Student: The target is a DUF3467 domain-containing protein from the FCB group: MIKTPPRINVRPEDADGVYSNIALVSFSRAEFVLDFARQMPGVPSASLKARIILSPHRVKALVAALESQVKVYESKYGKLEDNDPQGAIGFQNPPGLPPAEE
The starting minibinder is: GEVEVDLRGRDLEAEAPRIIEELVRAIRENKASVLRLVGEAEKKDGRKVTGPVAVVFDPNFSDEQLSNILRYALERLAELLQ

Backbone model:
């Protein structure tokens, strides 16, 4: 585990990060724009939490890094399935109705 | 899952409510968590501008929540096509 001090200054208001459950990706020739937004239950409108602007080369590198890290994550904790977004929580209120045939 | 919707040739501003209804339906029918919107515009100098917009979301959002997210995505697409 690496414990060296970072060379990036982290402001106190940034240290906790922001939760996001929506991502929007767009680009022009010069740049990619990543919009991260948060949608709360029971609220109709989402809030934009961060807009990150990256060069195309940086985005290409980011995609490779994300793919690599997801593979490591899956090797440790199991495969992520593209099915139920509640999968991390599981069925805490077990259904009495649905059959196991799914 | 993901779904791609081709909006080339559509008037995004005038048709926005209908397009949004179509997009929500496409999301539901495909059980999608990723949507790609494809648009195209031709500038006065003959140059064509295209810019897909990709949106990642929770497919269990309500229709109202999805509609608001999709309105934002259409506005982003329209800005890119200007």
């Amino acid at each position: 585990m690496i414990k060296t001090p970072p060379r990036i200054n982290v402001r106190p208001e940034d240290a906790d990060g922001v939760y996001s459950n929506i991502a929007l990706v767009s680009f022009s020739r010069a740049e990619f724009v990543l919009d991260f937004a948060r949608q709360m239950p029971g609220v109709p409108s989402a809030s934009l939490k961060a807009r990150i602007i990256l060069s195309p080369h940086r985005v290409k590198a980011l995609v490779a890094a994300l793919e690599s890290q997801v593979k490591v994550y899956e090797s440790k904790y199991g495969k992520l399935e593209d099915n139920d977004p509640q999968g991390a929580i599981g069925f805490q209120n077990p259904p009495g109705l649905p059959p196991a045939e799914e | 899952g993901e779904v791609e919707v081709d909006l080339r040739g559509r008037d995004l501003e005038a048709e926005a409510p209908r397009i949004i209804e179509e997009l929500v339906r496409a999301i539901r029918e495909n059980k999608a968590s990723v949507l790609r919107l494809v648009g195209e515009a031709e500038k006065k100098d003959g140059r064509k501008v295209t810019g897909p917009v990709a949106v990642v979301f929770d497919p269990n959002f309500s229709d109202e929540q999805l509609s608001n997210i999709l309105r934002y995505a259409l506005e982003r697409l329209a800005e890119l096509l200007q």

Tutor: All structures and outcomes here are computed predictions about the interface, not measurements.

Student: What do the binder swaps D58E and E64K do?

Tutor: The prediction hardly moves, so the starting design remains the template. The longer E58 rests against target N21, while K64 gives up the contact with target P44. Either both effects are small or they cancel.

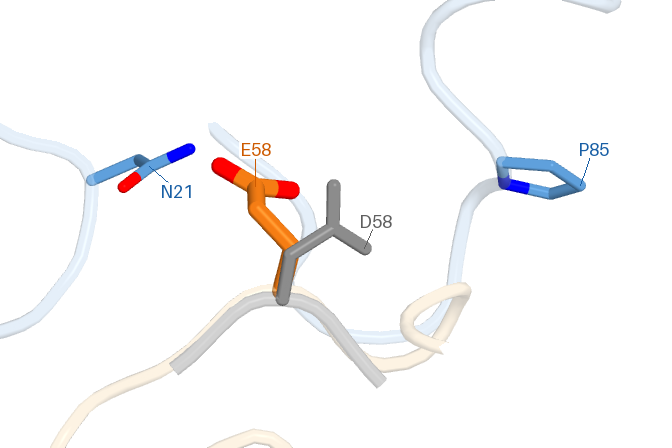
D58E near target N21 and P85, with the old side chain gray, the new one orange and target residues blue. Here and below, any dashes link polar atoms that lie close in one sampled model; some don't hold up in repeat predictions, and the text doesn't count them.

Student: How about E64I and Q65V, in the second helix?

Tutor: They bring a predicted loss. Q65 hydrogen-bonds to the backbone of target M40 and V43 and lies against P44. Valine's side chain cannot make those bonds and keeps only the contact with target Q39. I64 also leaves P44, but K64 did so without evident cost, which points toward Q65V.

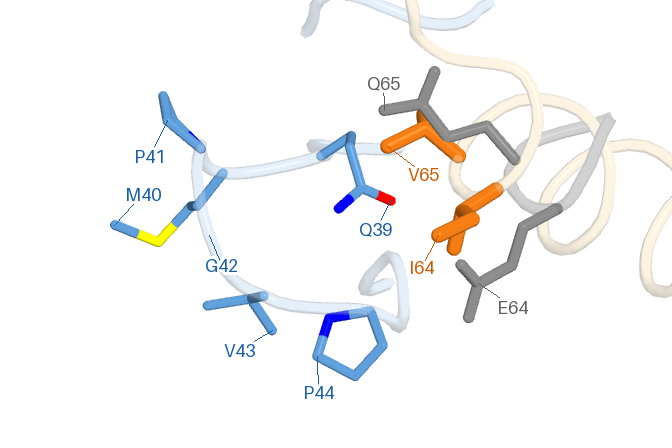
Q65V and E64I beside the target loop from Q39 to P44.

Student: And G1S with S33N?

Tutor: No real change is predicted, and the template stays. Position 1 still grazes target D82, while position 33 trades a faint touch on target D82 for one on N83.

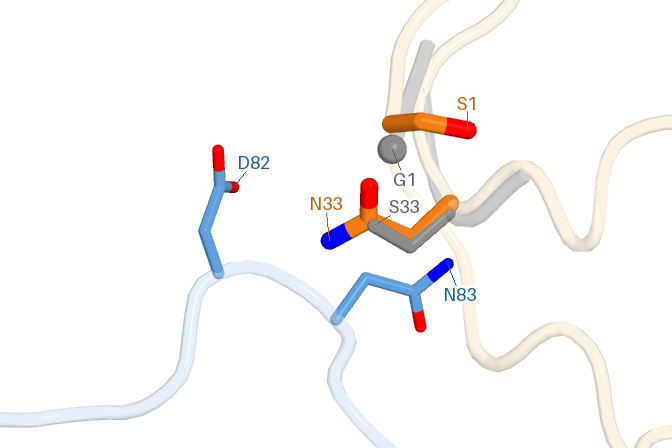
S33N and G1S near target D82 and N83.

Student: What happens with E64W, N68S and Y72I?

Tutor: The predicted loss is large, and the mutant cannot be placed reliably on the target. In the template, N68 hydrogen-bonds to the backbone of target P44. Y72 covers target L24 and hydrogen-bonds to D35 and R51. Isoleucine lacks tyrosine's reach and hydroxyl, a plausible cause, though any of these swaps may contribute.

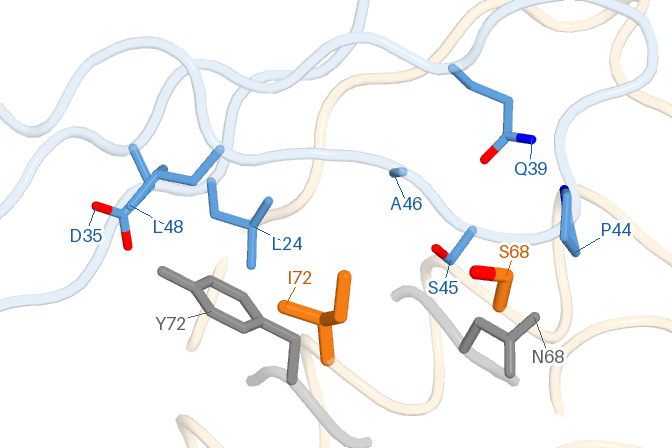
Y72I and N68S with target L24, D35, P44 and nearby residues.

Student: What about D58V, N68I and R76Y?

Tutor: This is a large predicted loss too, with no dependable binding arrangement. Isoleucine cannot supply N68's side-chain hydrogen bond. R76 lies along target L24 and hydrogen-bonds to S26, which a rigid tyrosine may not reproduce. The swaps' separate effects are unknown.

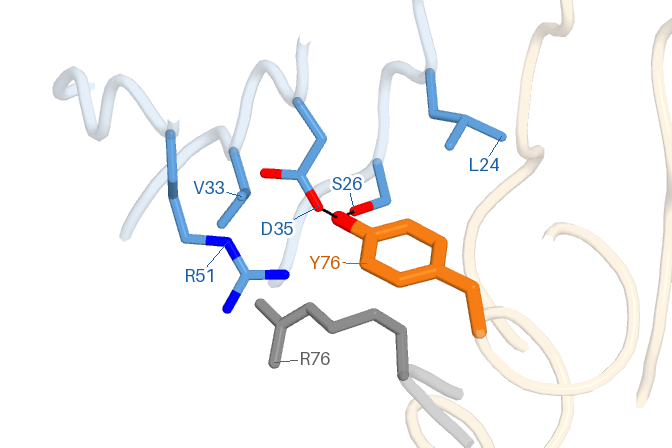
R76Y with target L24, S26, V33, D35 and R51.

Student: How do S33D, A54I and F57I fare?

Tutor: They give a predicted loss, which the contacts don't explain. D33 gains a hydrogen bond to target N83, I57 meets target I22, and the third strand keeps its backbone bond from position 54 to target V25. Added contacts need not improve a design.

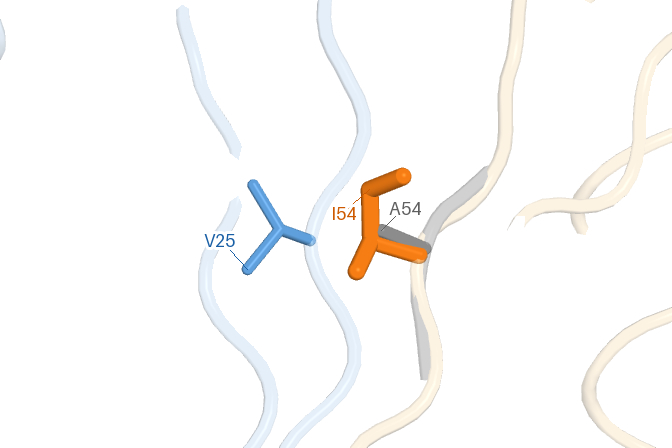
A54I beside target V25.

Student: And the loop swaps P59A and F61P?

Tutor: A loss is predicted. F61's ring sits against target I22 and Q39, and proline holds neither, while A59 only brushes target N83. Binder D58 gains a backbone bond to target N21, but V56 loses its packing against target A23. Removing the ring and reshaping the loop may both matter.

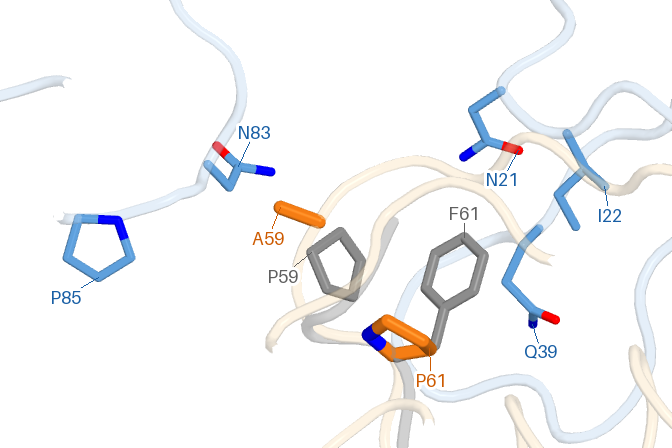
F61P and P59A with target N21, I22, Q39, N83 and P85.

Student: E64D and R76K both preserve charge. What happens?

Tutor: The mutant takes a large predicted loss. K76 still lies on target L24, near the likewise positive R51, but lacks the hydrogen bond to S26. D64 leaves target P44, and binder Q65 loses its hold on target V43 and P44. Matching charge apparently cannot replace side-chain length and shape.

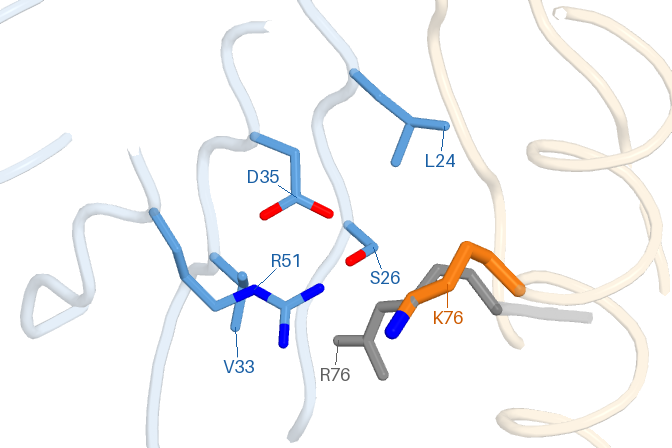
R76K with target L24, S26, V33, D35 and R51.

Student: What do P52S and N60R do?

Tutor: They yield a predicted gain, and this mutant becomes the template. The contacts offer little explanation: S52 exchanges proline's packing against target F27 for light touches along V25 to F27, and R60 finds no lasting partner where N60 grazed target P85. Serine might let the strand settle better, but neither swap is isolated.

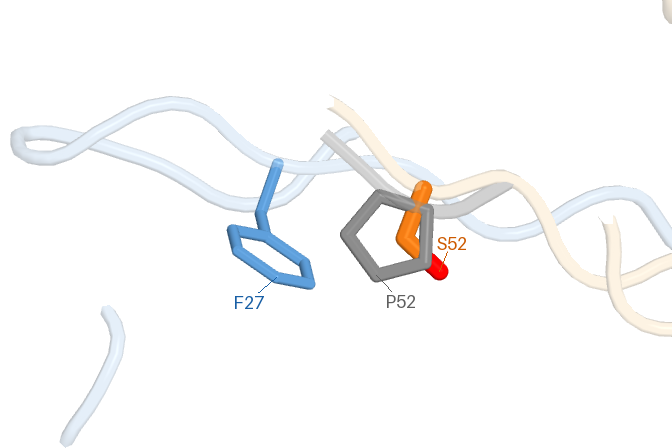
P52S beside target F27.

Student: From that template, what about R60L and R76D?

Tutor: The result is a large predicted loss, with no trustworthy placement. Aspartate might seem suited to the nearby target R51, but it is probably too short to cover L24 and bond to S26 as arginine does, and target D35 could repel it. R60L may contribute too.

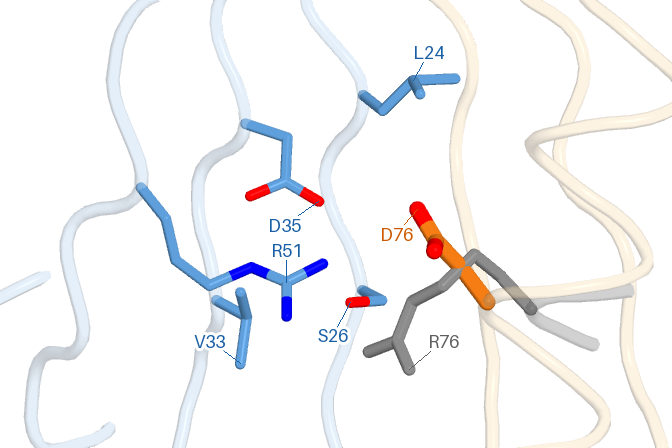
R76D with target L24, S26, V33, D35 and R51.

Student: And V55E, D58E and F61Y?

Tutor: Again the predicted loss is large and the binder's position uncertain. V55 rests on target L24, so glutamate would put a charge against a hydrophobic side chain. Y61 adds a hydroxyl where F61 fits against target N21, I22 and Q39. D58E appeared earlier in a neutral mutant, making it the weaker suspect.

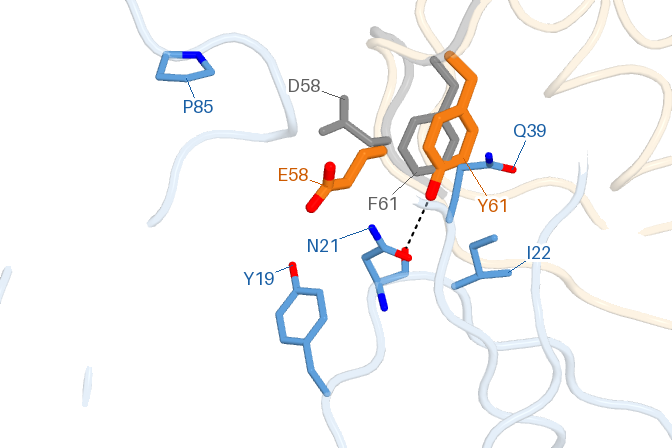
F61Y and D58E with target Y19, N21, I22, Q39 and P85.

Student: How does F61W with Y72N turn out?

Tutor: It suffers a large predicted loss. W61 retains phenylalanine's partners, but N72 loses the hydrogen bonds to target D35 and R51 and only skims L24 and A46. Binder E64 and Q65 also slip from target P44, and Q65 from V43. Y72N looks the likelier cause, although the bulkier W61 could displace the helix.

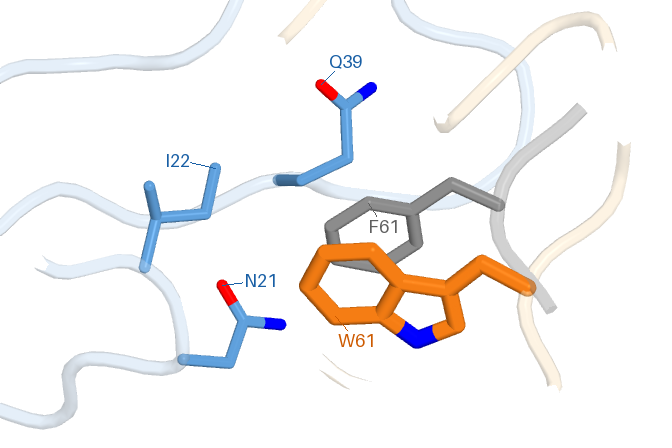
F61W with target N21, I22 and Q39.

Student: What about K31N, S33N and F57L?

Tutor: This mutant earns a predicted gain and becomes the template. N33 nestles against target D82 and hydrogen-bonds to its backbone, while N31 and L57 make only glancing contacts. Binder P59 now meets target N83, and R60 bonds to the backbone of target D84 and lies against A88. Engaging this target loop probably helps, but S33N appeared earlier without a gain, so the credit belongs to the combination.

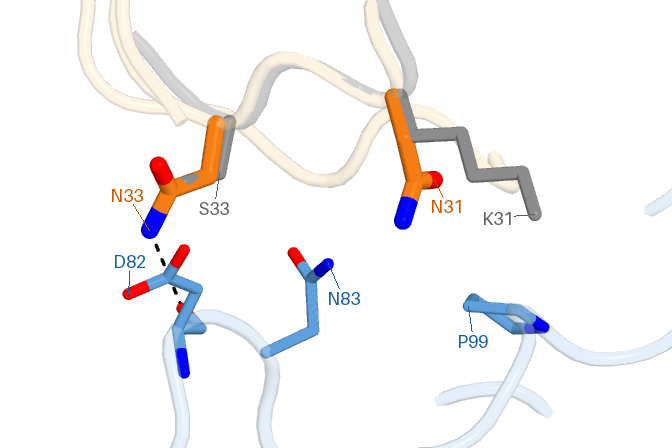
S33N and K31N near target D82, N83 and P99, with the old binder laid onto the new pose.

Student: What comes of V3A, G51A and E79R?

Tutor: The prediction is essentially unchanged, so the template stands. None of these positions keeps in touch with the target. Binder R76 gains a salt bridge to target D35 while Q65 loses its bond to target M40, perhaps an even trade.

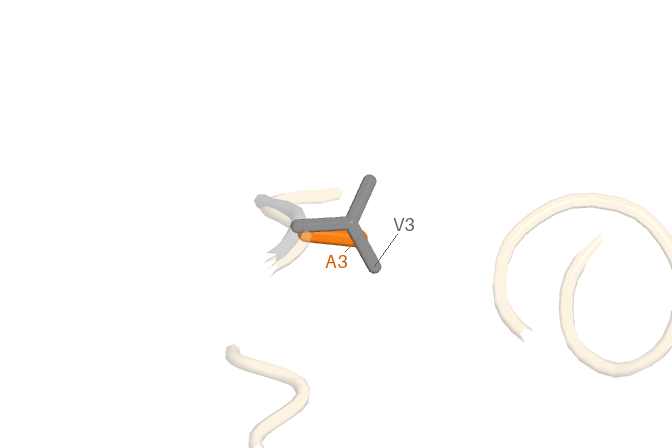
V3A, with no target residue close enough to draw.

Student: And V3A with E42T and K44P?

Tutor: Neither gain nor loss is predicted, and the swaps are not kept. These binder positions have no consistent target partner before or after, which likely explains their tolerance.

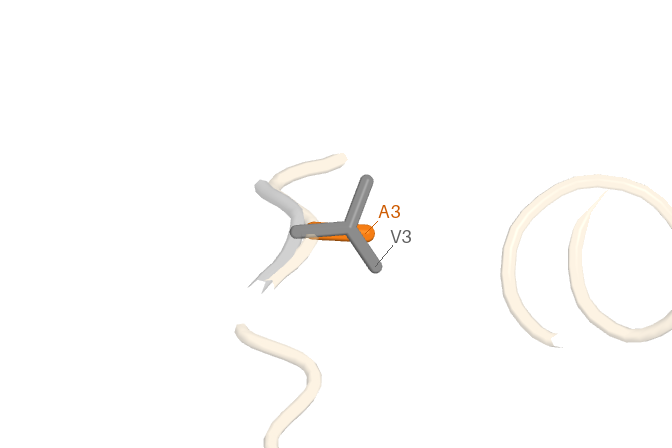
V3A, with no target residue within drawing range.

Student: What do G1N, A54W and R60E do?

Tutor: They cause a large predicted loss. E60 loses arginine's bond to the backbone of target D84 and its contacts with A88 and Q92, and this acidic loop may repel glutamate. N1 loses G1's backbone bond to target D82, and binder N33 and P59 let go of that loop too. W54 keeps its backbone bond to target V25, though its bulk could still contribute.

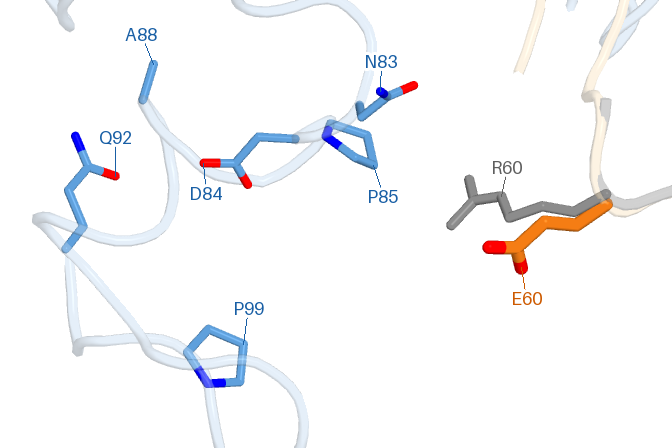
R60E with target N83, D84, P85, A88, Q92 and P99.

Student: Which design is best overall?

Tutor: The one carrying K31N, S33N, P52S, F57L and N60R, a large predicted gain over the start with a confidently modelled interface: GEVEVDLRGRDLEAEAPRIIEELVRAIRENNANVLRLVGEAEKKDGRKVTGSVAVVLDPRFSDEQLSNILRYALERLAELLQ

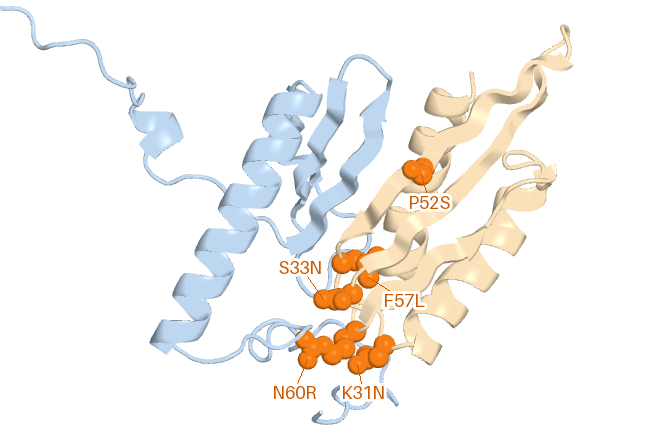
The final complex, with the target pale blue, the binder pale orange and side chains that differ from the start as orange spheres.

Student: So what does this target want from a binder?

Tutor: The predictions favor a strand whose backbone pairs with target A23 and V25 through binder V56 and A54, with hydrophobic V53 and V55 against target L24. Beside it, they favor F61 and I69 against target I22.

Along the helix, they favor side chains with the right reach and hydrogen-bonding groups: Q65 and N68 for the backbone of the target's M40 to P44 loop, Y72 for target L24, D35 and R51, and R76 for target L24 and S26. At the target's D82 to D84 loop, they favor binder N33 and R60 as hydrogen-bond donors, with G1's backbone alongside.

Because the swaps come in groups, individual roles remain inferences. Still, the predictions argue against replacing binder F61, Q65, N68, Y72 or R76, even with close relatives, against acidic residues at 55 or 60, and against added bulk at 54.